# Reading a nanobody interface on ribosomal protein eS6

The starting design is a 113-residue nanobody modelled against archaeal eS6, a protein of the small ribosomal subunit.

Target: MPLKLVISDPEKGVAIQYELDDEKSNTMIGSTIGDIVEGDAIGLPGYKLKITGGSDSSGFPMRRDVHGSGKRKVLMKGPPGFRPKRKGLKRRKTVRGREVDSNISQLNMRVEEKGSAPLEELIMKAA

Starting binder: QVQLVESGGGLVQPGRSLRLSCAASGYISSLGYAAWYRQAPGKQRELVASIPYSGGTKYADSVKGRFTISRDNGKNTVYLQMNSLKPEDTAVYYCNVRGGAYWGQGTQVTVSS

This is the structural model for those sequences.
Amino acid sequence: MPLKLVISDPEKGVAIQYELDDEKSNTMIGSTIGDIVEGDAIGLPGYKLKITGGSDSSGFPMRRDVHGSGKRKVLMKGPPGFRPKRKGLKRRKTVRGREVDSNISQLNMRVEEKGSAPLEELIMKAA
Amino acid sequence: QVQLVESGGGLVQPGRSLRLSCAASGYISSLGYAAWYRQAPGKQRELVASIPYSGGTKYADSVKGRFTISRDNGKNTVYLQMNSLKPEDTAVYYCNVRGGAYWGQGTQVTVSS
């Protein structure tokens, strides 16, 4: 399943989408939320990107505080995955663990170190 | 904090073999995408071999057929079997895991008669 990256640049305040082919997507499997990965293997040489979150193919969000890669129902007070309508309200919601597996369809990432070429240009070449 | 420890480097004659190991110290839940790089004096670091969590291995053209990357997830260790070593393989060899989130400090490989 192709993995879509949503890459934020905090200096520009914008996010860029980058859809990976299967080969590049496989390089992300086994990483976790919080990892700073090198972009070389996904066609972004020189870049370092932090995984900040993501979601699976069914839309269930990854949570940093849930170990592993599977779905779990957890008691939640707030986002990601639950926005309470009243203060103090909690619900059991299905989420994904913090580890990337083949069921993850989107990863949210933040630029931690820029390469020499603009990100937009590198993504256009890889498409 | 996880540390990677490379071992297995050394001085060998051309045509001989070495097996490099890269073991994670401390707890790591997954090695993820792992790779070996090398850097010779005065040159830029280059990718030698990579192994994703799933999928196929990749090799630099200069080492295909001679080097084999492998992994043992139960021991949290990545290996590089280096056969038919040549003087041009002389370099410091570095491993990384989890897509570059963790790097080792390097192990010297010297191939000289």

Residues are numbered sequentially along each chain, not by an antibody scheme. In the binder's CDR1, Ser30 rests on target Gly30, and Tyr33 on target Thr27 and Ala41. In CDR2, Tyr53 covers target Ile29, and Lys58 forms a salt bridge with target Glu23.

In CDR3, Arg98 hydrogen-bonds to target Thr32 and pairs with Asp35, which binder Ala101 also touches. Binder Gly99 hydrogen-bonds backbone to backbone with target Glu38, a strand residue also held by the binder's framework Trp103.

All structures and outcomes here come from computed predictions, not measurements. Each mutant is built from and compared with the reference, the best design so far.

## Y33W

Q: Can I order Y33W without expecting to lose binding?

A: No, predicted binding drops sharply. Binder Tyr33 lies on target Thr27 and Ala41, but the tryptophan mutant finds no reliable pose. The larger ring may fit poorly in this version of the binder.

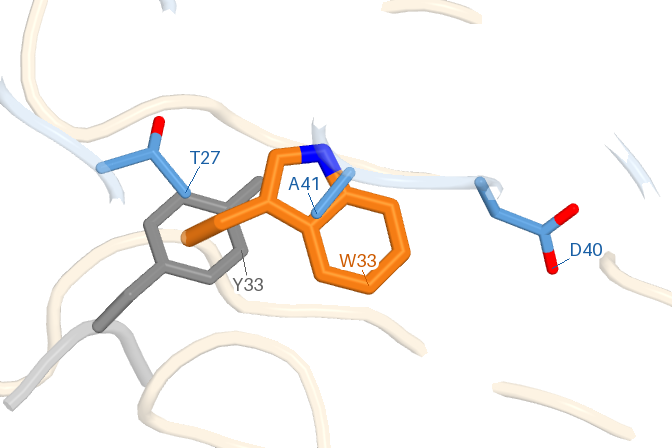
Y33W near target Thr27, Asp40 and Ala41, with the old side chain gray, the new one orange and target residues blue. These views use one predicted model apiece and draw its polar contacts as dashes; some don't hold up in repeat predictions, and the text doesn't count them.

## S54Y

Q: True or false: with S54Y, predicted binding falls below the reference.

A: False; it improves. Binder Ser54 only grazes target Asn26 and Ile29, whereas tyrosine settles against Ile29. A ring probably fills this edge better than a small hydroxyl side chain. This mutant becomes the reference.

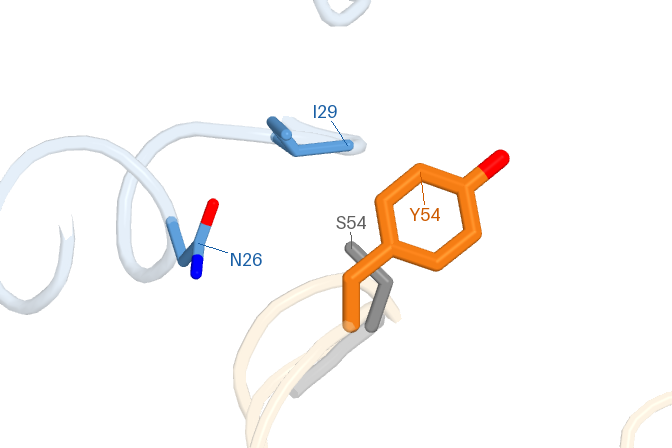
S54Y beside target Asn26 and Ile29.

## G55Q and A101V

Q: Claim: G55Q with A101V is predicted to bind better. Agree or disagree?

A: Disagree; it fares far worse, with no trustworthy pose. In the reference, binder Gly55 skims target Asn26 and Ala101 sits against target Asp35. Either larger replacement could crowd its site.

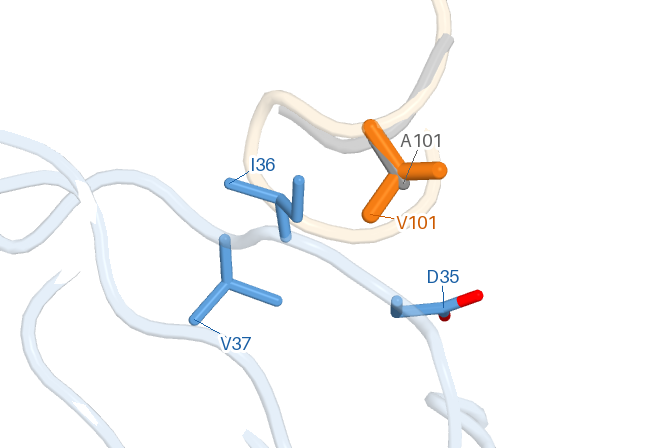
A101V, laid onto the earlier pose, near target Asp35, Ile36 and Val37.

## Y33G and A101K

Q: Does the Y33G, A101K mutant lose predicted affinity?

A: Yes, heavily, and its placement is uncertain. Glycine removes the binder ring covering target Thr27 and Ala41. Lysine could in principle pair with target Asp35, but may be too long for alanine's place. Either could be responsible.

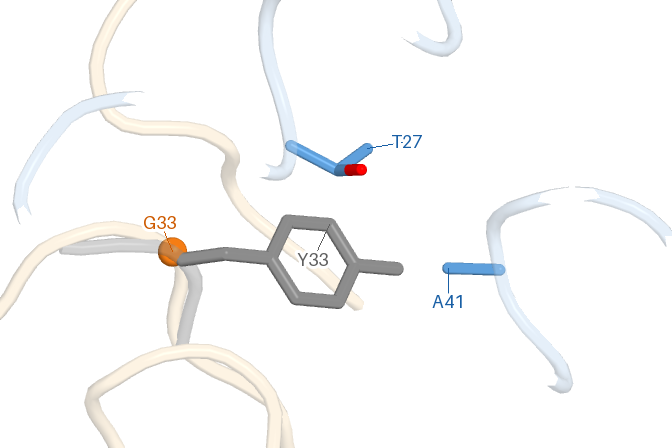
Y33G, laid onto the earlier pose, near target Thr27 and Ala41.

## S29H and G55A

Q: Can I order S29H with G55A and expect binding to hold?

A: No, predicted binding falls steeply, and no dependable pose emerges. Histidine replaces a binder serine that hydrogen-bonds to target Glu99, while alanine adds a methyl near target Asn26. Both mutants replacing binder Gly55 fare badly, though neither isolates it.

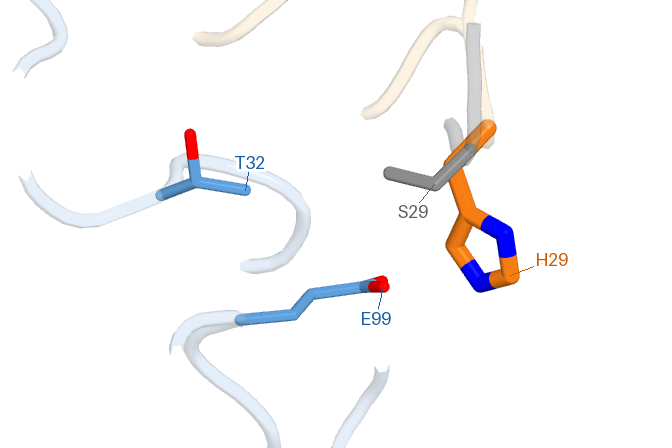
S29H near target Thr32 and Glu99.

## Y33W and G99V

Q: True or false: with Y33W and G99V, modelled binding is weaker.

A: False; it is stronger. Binder Trp33 covers target Thr27 and Ala41, as tyrosine did. Binder Val99 keeps the backbone bond to target Glu38 and adds nonpolar contact with Thr27 and Val37. Binder Tyr54 also gains a backbone hydrogen bond with target Asn26.

Since Y33W alone fares badly in the starting design, tryptophan seems to depend on its company, perhaps Val99 or Tyr54. Both mutations enter the reference.

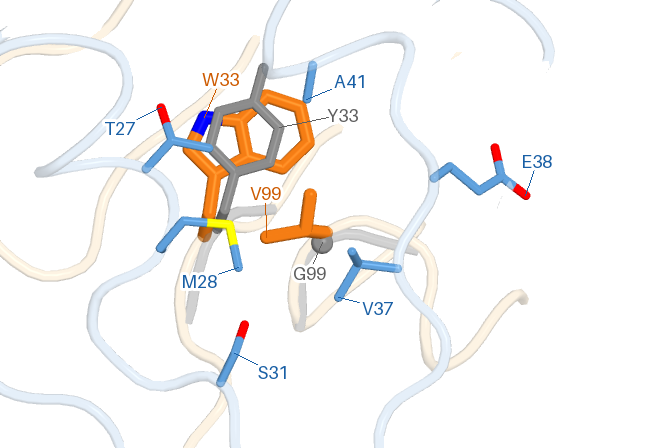
G99V and Y33W near target Thr27, Val37, Glu38 and Ala41.

## G32Y and K58Y

Q: Claim: G32Y with K58Y improves predicted binding. Agree or disagree?

A: Disagree; it is much weaker, without a credible pose. Binder Gly32 lies just off target Ile29 and Gly30, where a ring may not fit. Tyrosine also cannot reproduce binder Lys58's salt bridge to target Glu23.

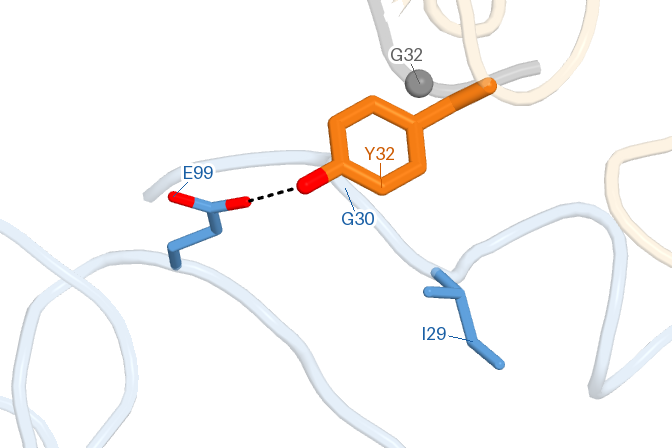
G32Y near target Ile29, Gly30 and Glu99.

## K58S and V99G

Q: Does the K58S, V99G mutant lose predicted affinity?

A: Yes, a great deal, and the pose becomes unreliable. The binder gives up both the charge facing target Glu23 and the valine against target Thr27 and Val37. Their separate costs are unknown.

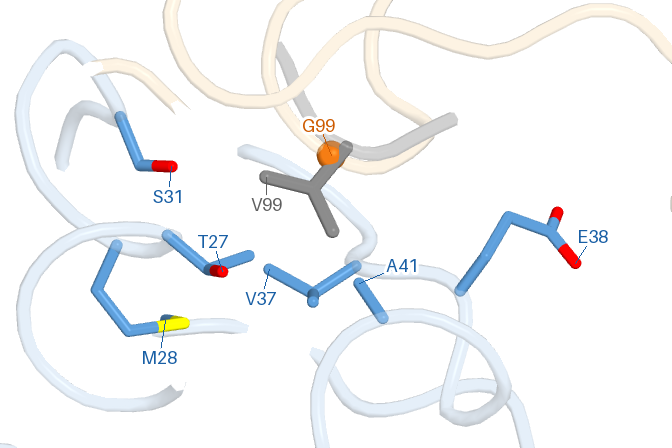
V99G near target Thr27, Val37 and Glu38.

## Y53K and R98H

Q: Can I order Y53K with R98H without expecting weaker binding?

A: Yes, predicted binding improves. Binder Tyr53 lay on target Ile29 and Gly30; lysine keeps the Ile29 contact and adds a salt bridge to target Glu99. Binder His98 trades arginine's Thr32 hydrogen bond and Asp35 salt bridge for hydrogen bonds to target Asp35 and the Gly30 backbone, nestling against Ser31 and Thr32.

Elsewhere, binder Tyr27 reaches target His67 and binder Tyr102 hydrogen-bonds to target Asp35, while binder Lys58 loosens against target Glu23. The richer polar network may explain the gain. Both mutations join the reference.

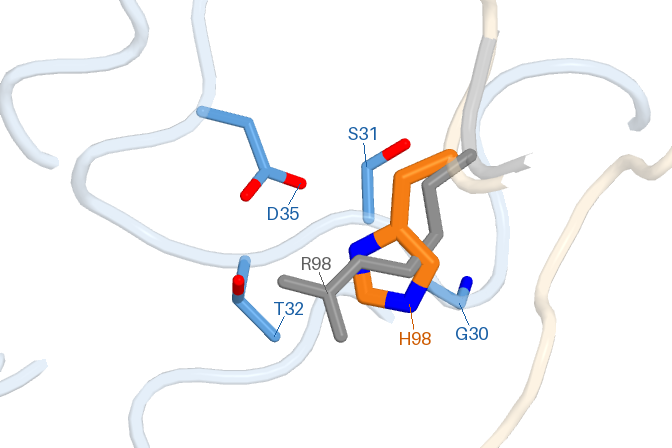
R98H beside target Gly30, Ser31, Thr32 and Asp35.

## Y27E and K53V

Q: True or false: with Y27E and K53V, predicted binding declines.

A: False; it is about equal, so the reference stays. Binder Glu27 loses tyrosine's contacts with target His67 and Arg98. Binder Val53 still touches target Ile29 but cannot pair with Glu99, and binder Lys58 settles back against target Glu23. The lost contacts appear dispensable or compensated.

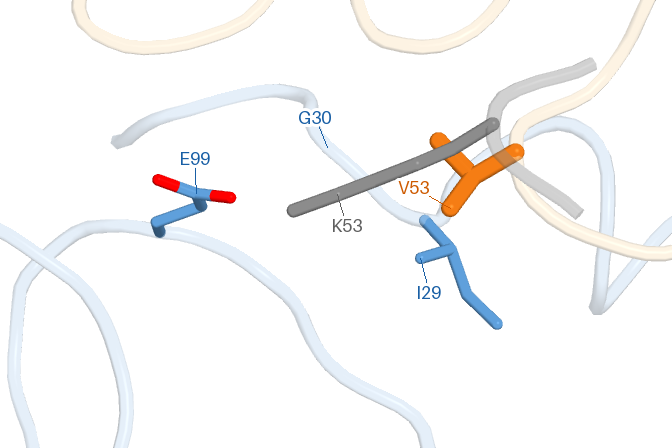
K53V near target Ile29, Gly30 and Glu99.

## Y27Q and H98Q

Q: Claim: Y27Q with H98Q is the better predicted binder. Agree or disagree?

A: Disagree; it is far worse and has no convincing pose. The binder loses rings facing target His67 and Asp35. Since the previous mutant tolerates losing binder Tyr27, His98 is the likelier cause: flexible glutamine may not reproduce its hydrogen-bond geometry.

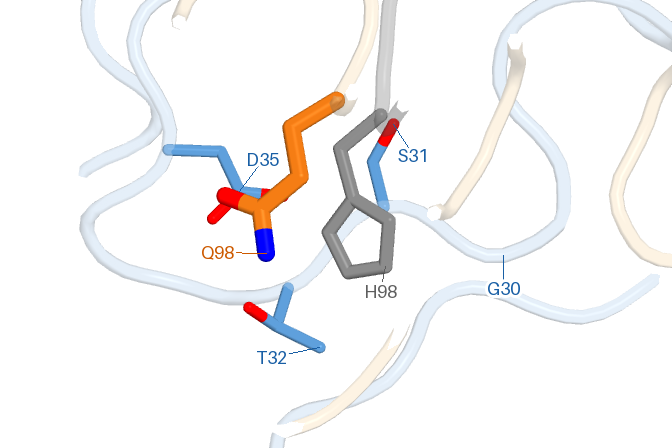
H98Q near target Gly30, Ser31, Thr32 and Asp35.

## G32P and H98L

Q: Does the G32P, H98L mutant lose predicted affinity?

A: Yes, severely, and the pose shifts. Binder Pro32 loses glycine's light touch on target Ile29 and Gly30. Binder Leu98, lacking histidine's polar ring, moves to target Thr27, Met28 and Val37 and bonds to the Glu38 backbone, while binder Val99 slides to target Asp35.

Contacts from binder Tyr27, Ser29 and Lys53 are lost. Leucine may be seeking a greasier patch, or proline may distort CDR1.

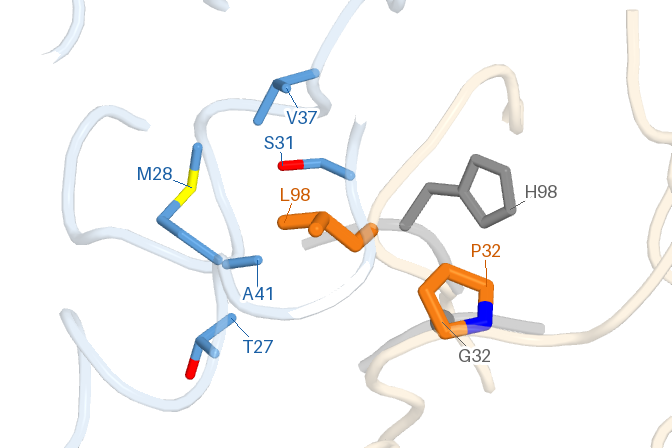
H98L and G32P near target Thr27, Met28 and Val37, with the old binder laid onto the new pose.

## Y27F

Q: Can I order Y27F and expect binding to hold?

A: Yes, predicted binding is about level. Binder Phe27 keeps the contact with target Arg98 but leaves His67, suggesting that neither that contact nor the hydroxyl matters much. The reference is unchanged.

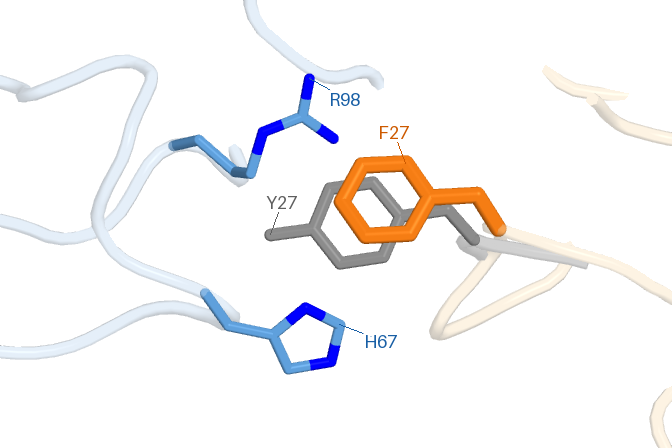
Y27F beside target His67 and Arg98.

## G100A

Q: True or false: with G100A, predicted binding is weaker.

A: True, much weaker. Glycine and alanine at this binder position both just brush target Ile36 and Glu38. Binder Tyr27 leaves target His67, but Y27F tolerates that loss, so contacts do not explain the drop. CDR3 may need a backbone shape that glycine adopts more easily.

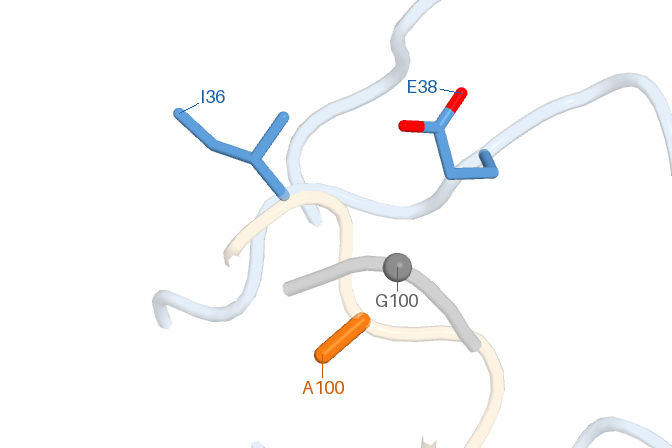
G100A near target Ile36 and Glu38.

## I28V and Y54D

Q: Claim: I28V with Y54D strengthens predicted binding. Agree or disagree?

A: Disagree; it weakens. Binder Val28 loses isoleucine's faint contact with target His67. Binder Asp54 keeps the backbone bond with target Asn26 but leaves Ile29. A negative charge may suit this spot poorly, though I28V could contribute.

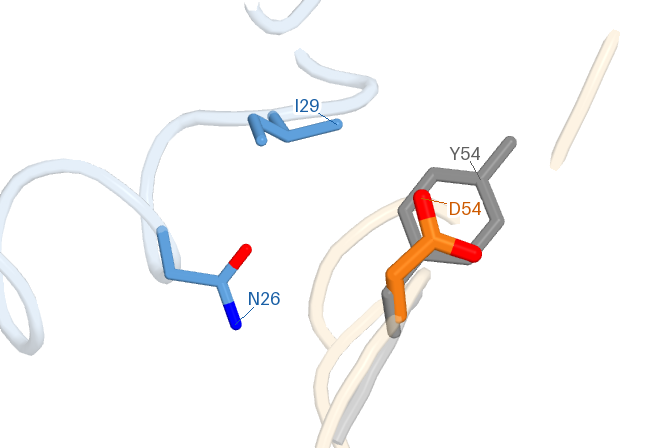
Y54D beside target Asn26 and Ile29.

## P52S and V99P

Q: Does the P52S, V99P mutant lose predicted affinity?

A: Yes, greatly, with no reliable pose. Proline at binder position 99 lacks a backbone NH, which could disrupt pairing with target Glu38. Replacing binder Pro52, which grazes target Asn26, may also loosen CDR2.

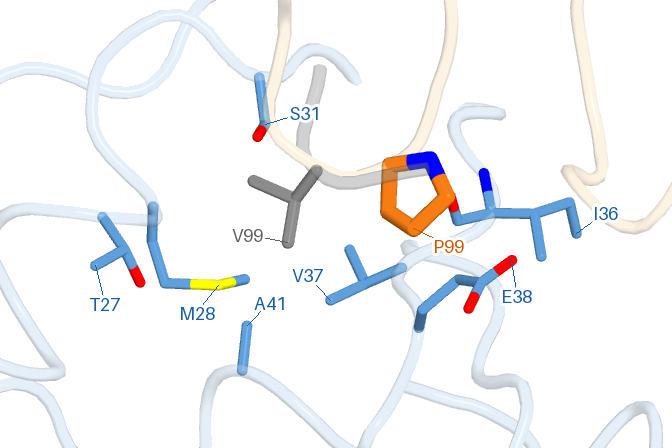
V99P near target Thr27, Val37 and Glu38.

## Y54H

Q: Can I order Y54H without expecting a loss?

A: Yes, modelled binding roughly holds, and the reference stands. Binder His54 keeps the backbone bond with target Asn26 but no longer rests on Ile29. Losing that packing therefore seems insufficient to explain the Y54D mutant's decline.

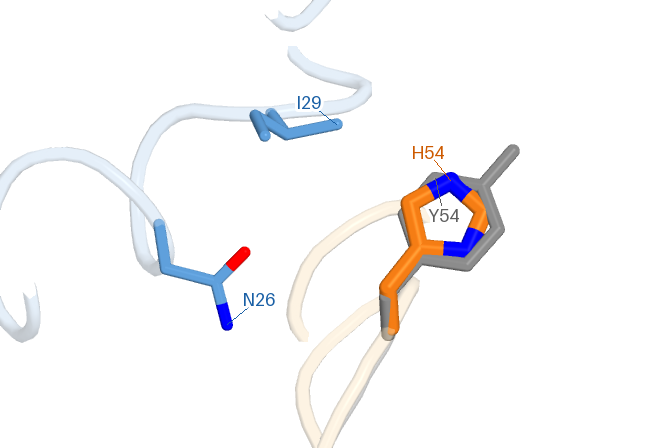
Y54H beside target Asn26 and Ile29.

## What this target wants

The best design carries Y33W, Y53K, S54Y, R98H and G99V. It has a confidently modelled interface and is predicted to bind far better than the start.

Final binder: QVQLVESGGGLVQPGRSLRLSCAASGYISSLGWAAWYRQAPGKQRELVASIPKYGGTKYADSVKGRFTISRDNGKNTVYLQMNSLKPEDTAVYYCNVHVGAYWGQGTQVTVSS

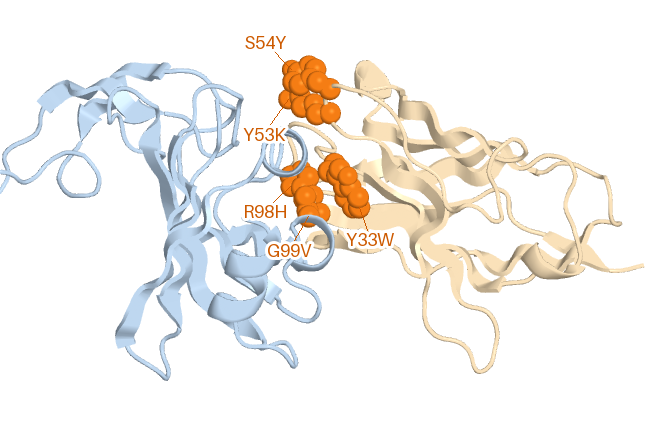
The final complex, with the target pale blue, the binder pale orange and the mutated side chains as orange spheres.

The predictions favor a CDR3 fitted to the target strand from Asp35 to Glu38. On the binder, that means hydrogen-bonding His98 and Tyr102 at target Asp35, nonpolar Val99 against target Thr27 and Val37, flexible Gly100, and Trp103 at target Glu38.

They also favor an aromatic at binder position 33 over target Thr27 and Ala41, with tryptophan succeeding only in the design that also has Val99 and Tyr54. Position 54 takes tyrosine or histidine, and position 53 lysine or apparently valine against target Ile29. Binder position 27 is forgiving.

The clearest thing to avoid is alanine at binder position 100. Paired mutations also caution against proline at 99, glutamine or leucine at 98, aspartate at 54, and enlarging Gly32, Gly55 or Ala101. On the same indirect evidence, the predictions favor keeping binder Ser29 and Lys58 facing target Glu99 and Glu23, respectively.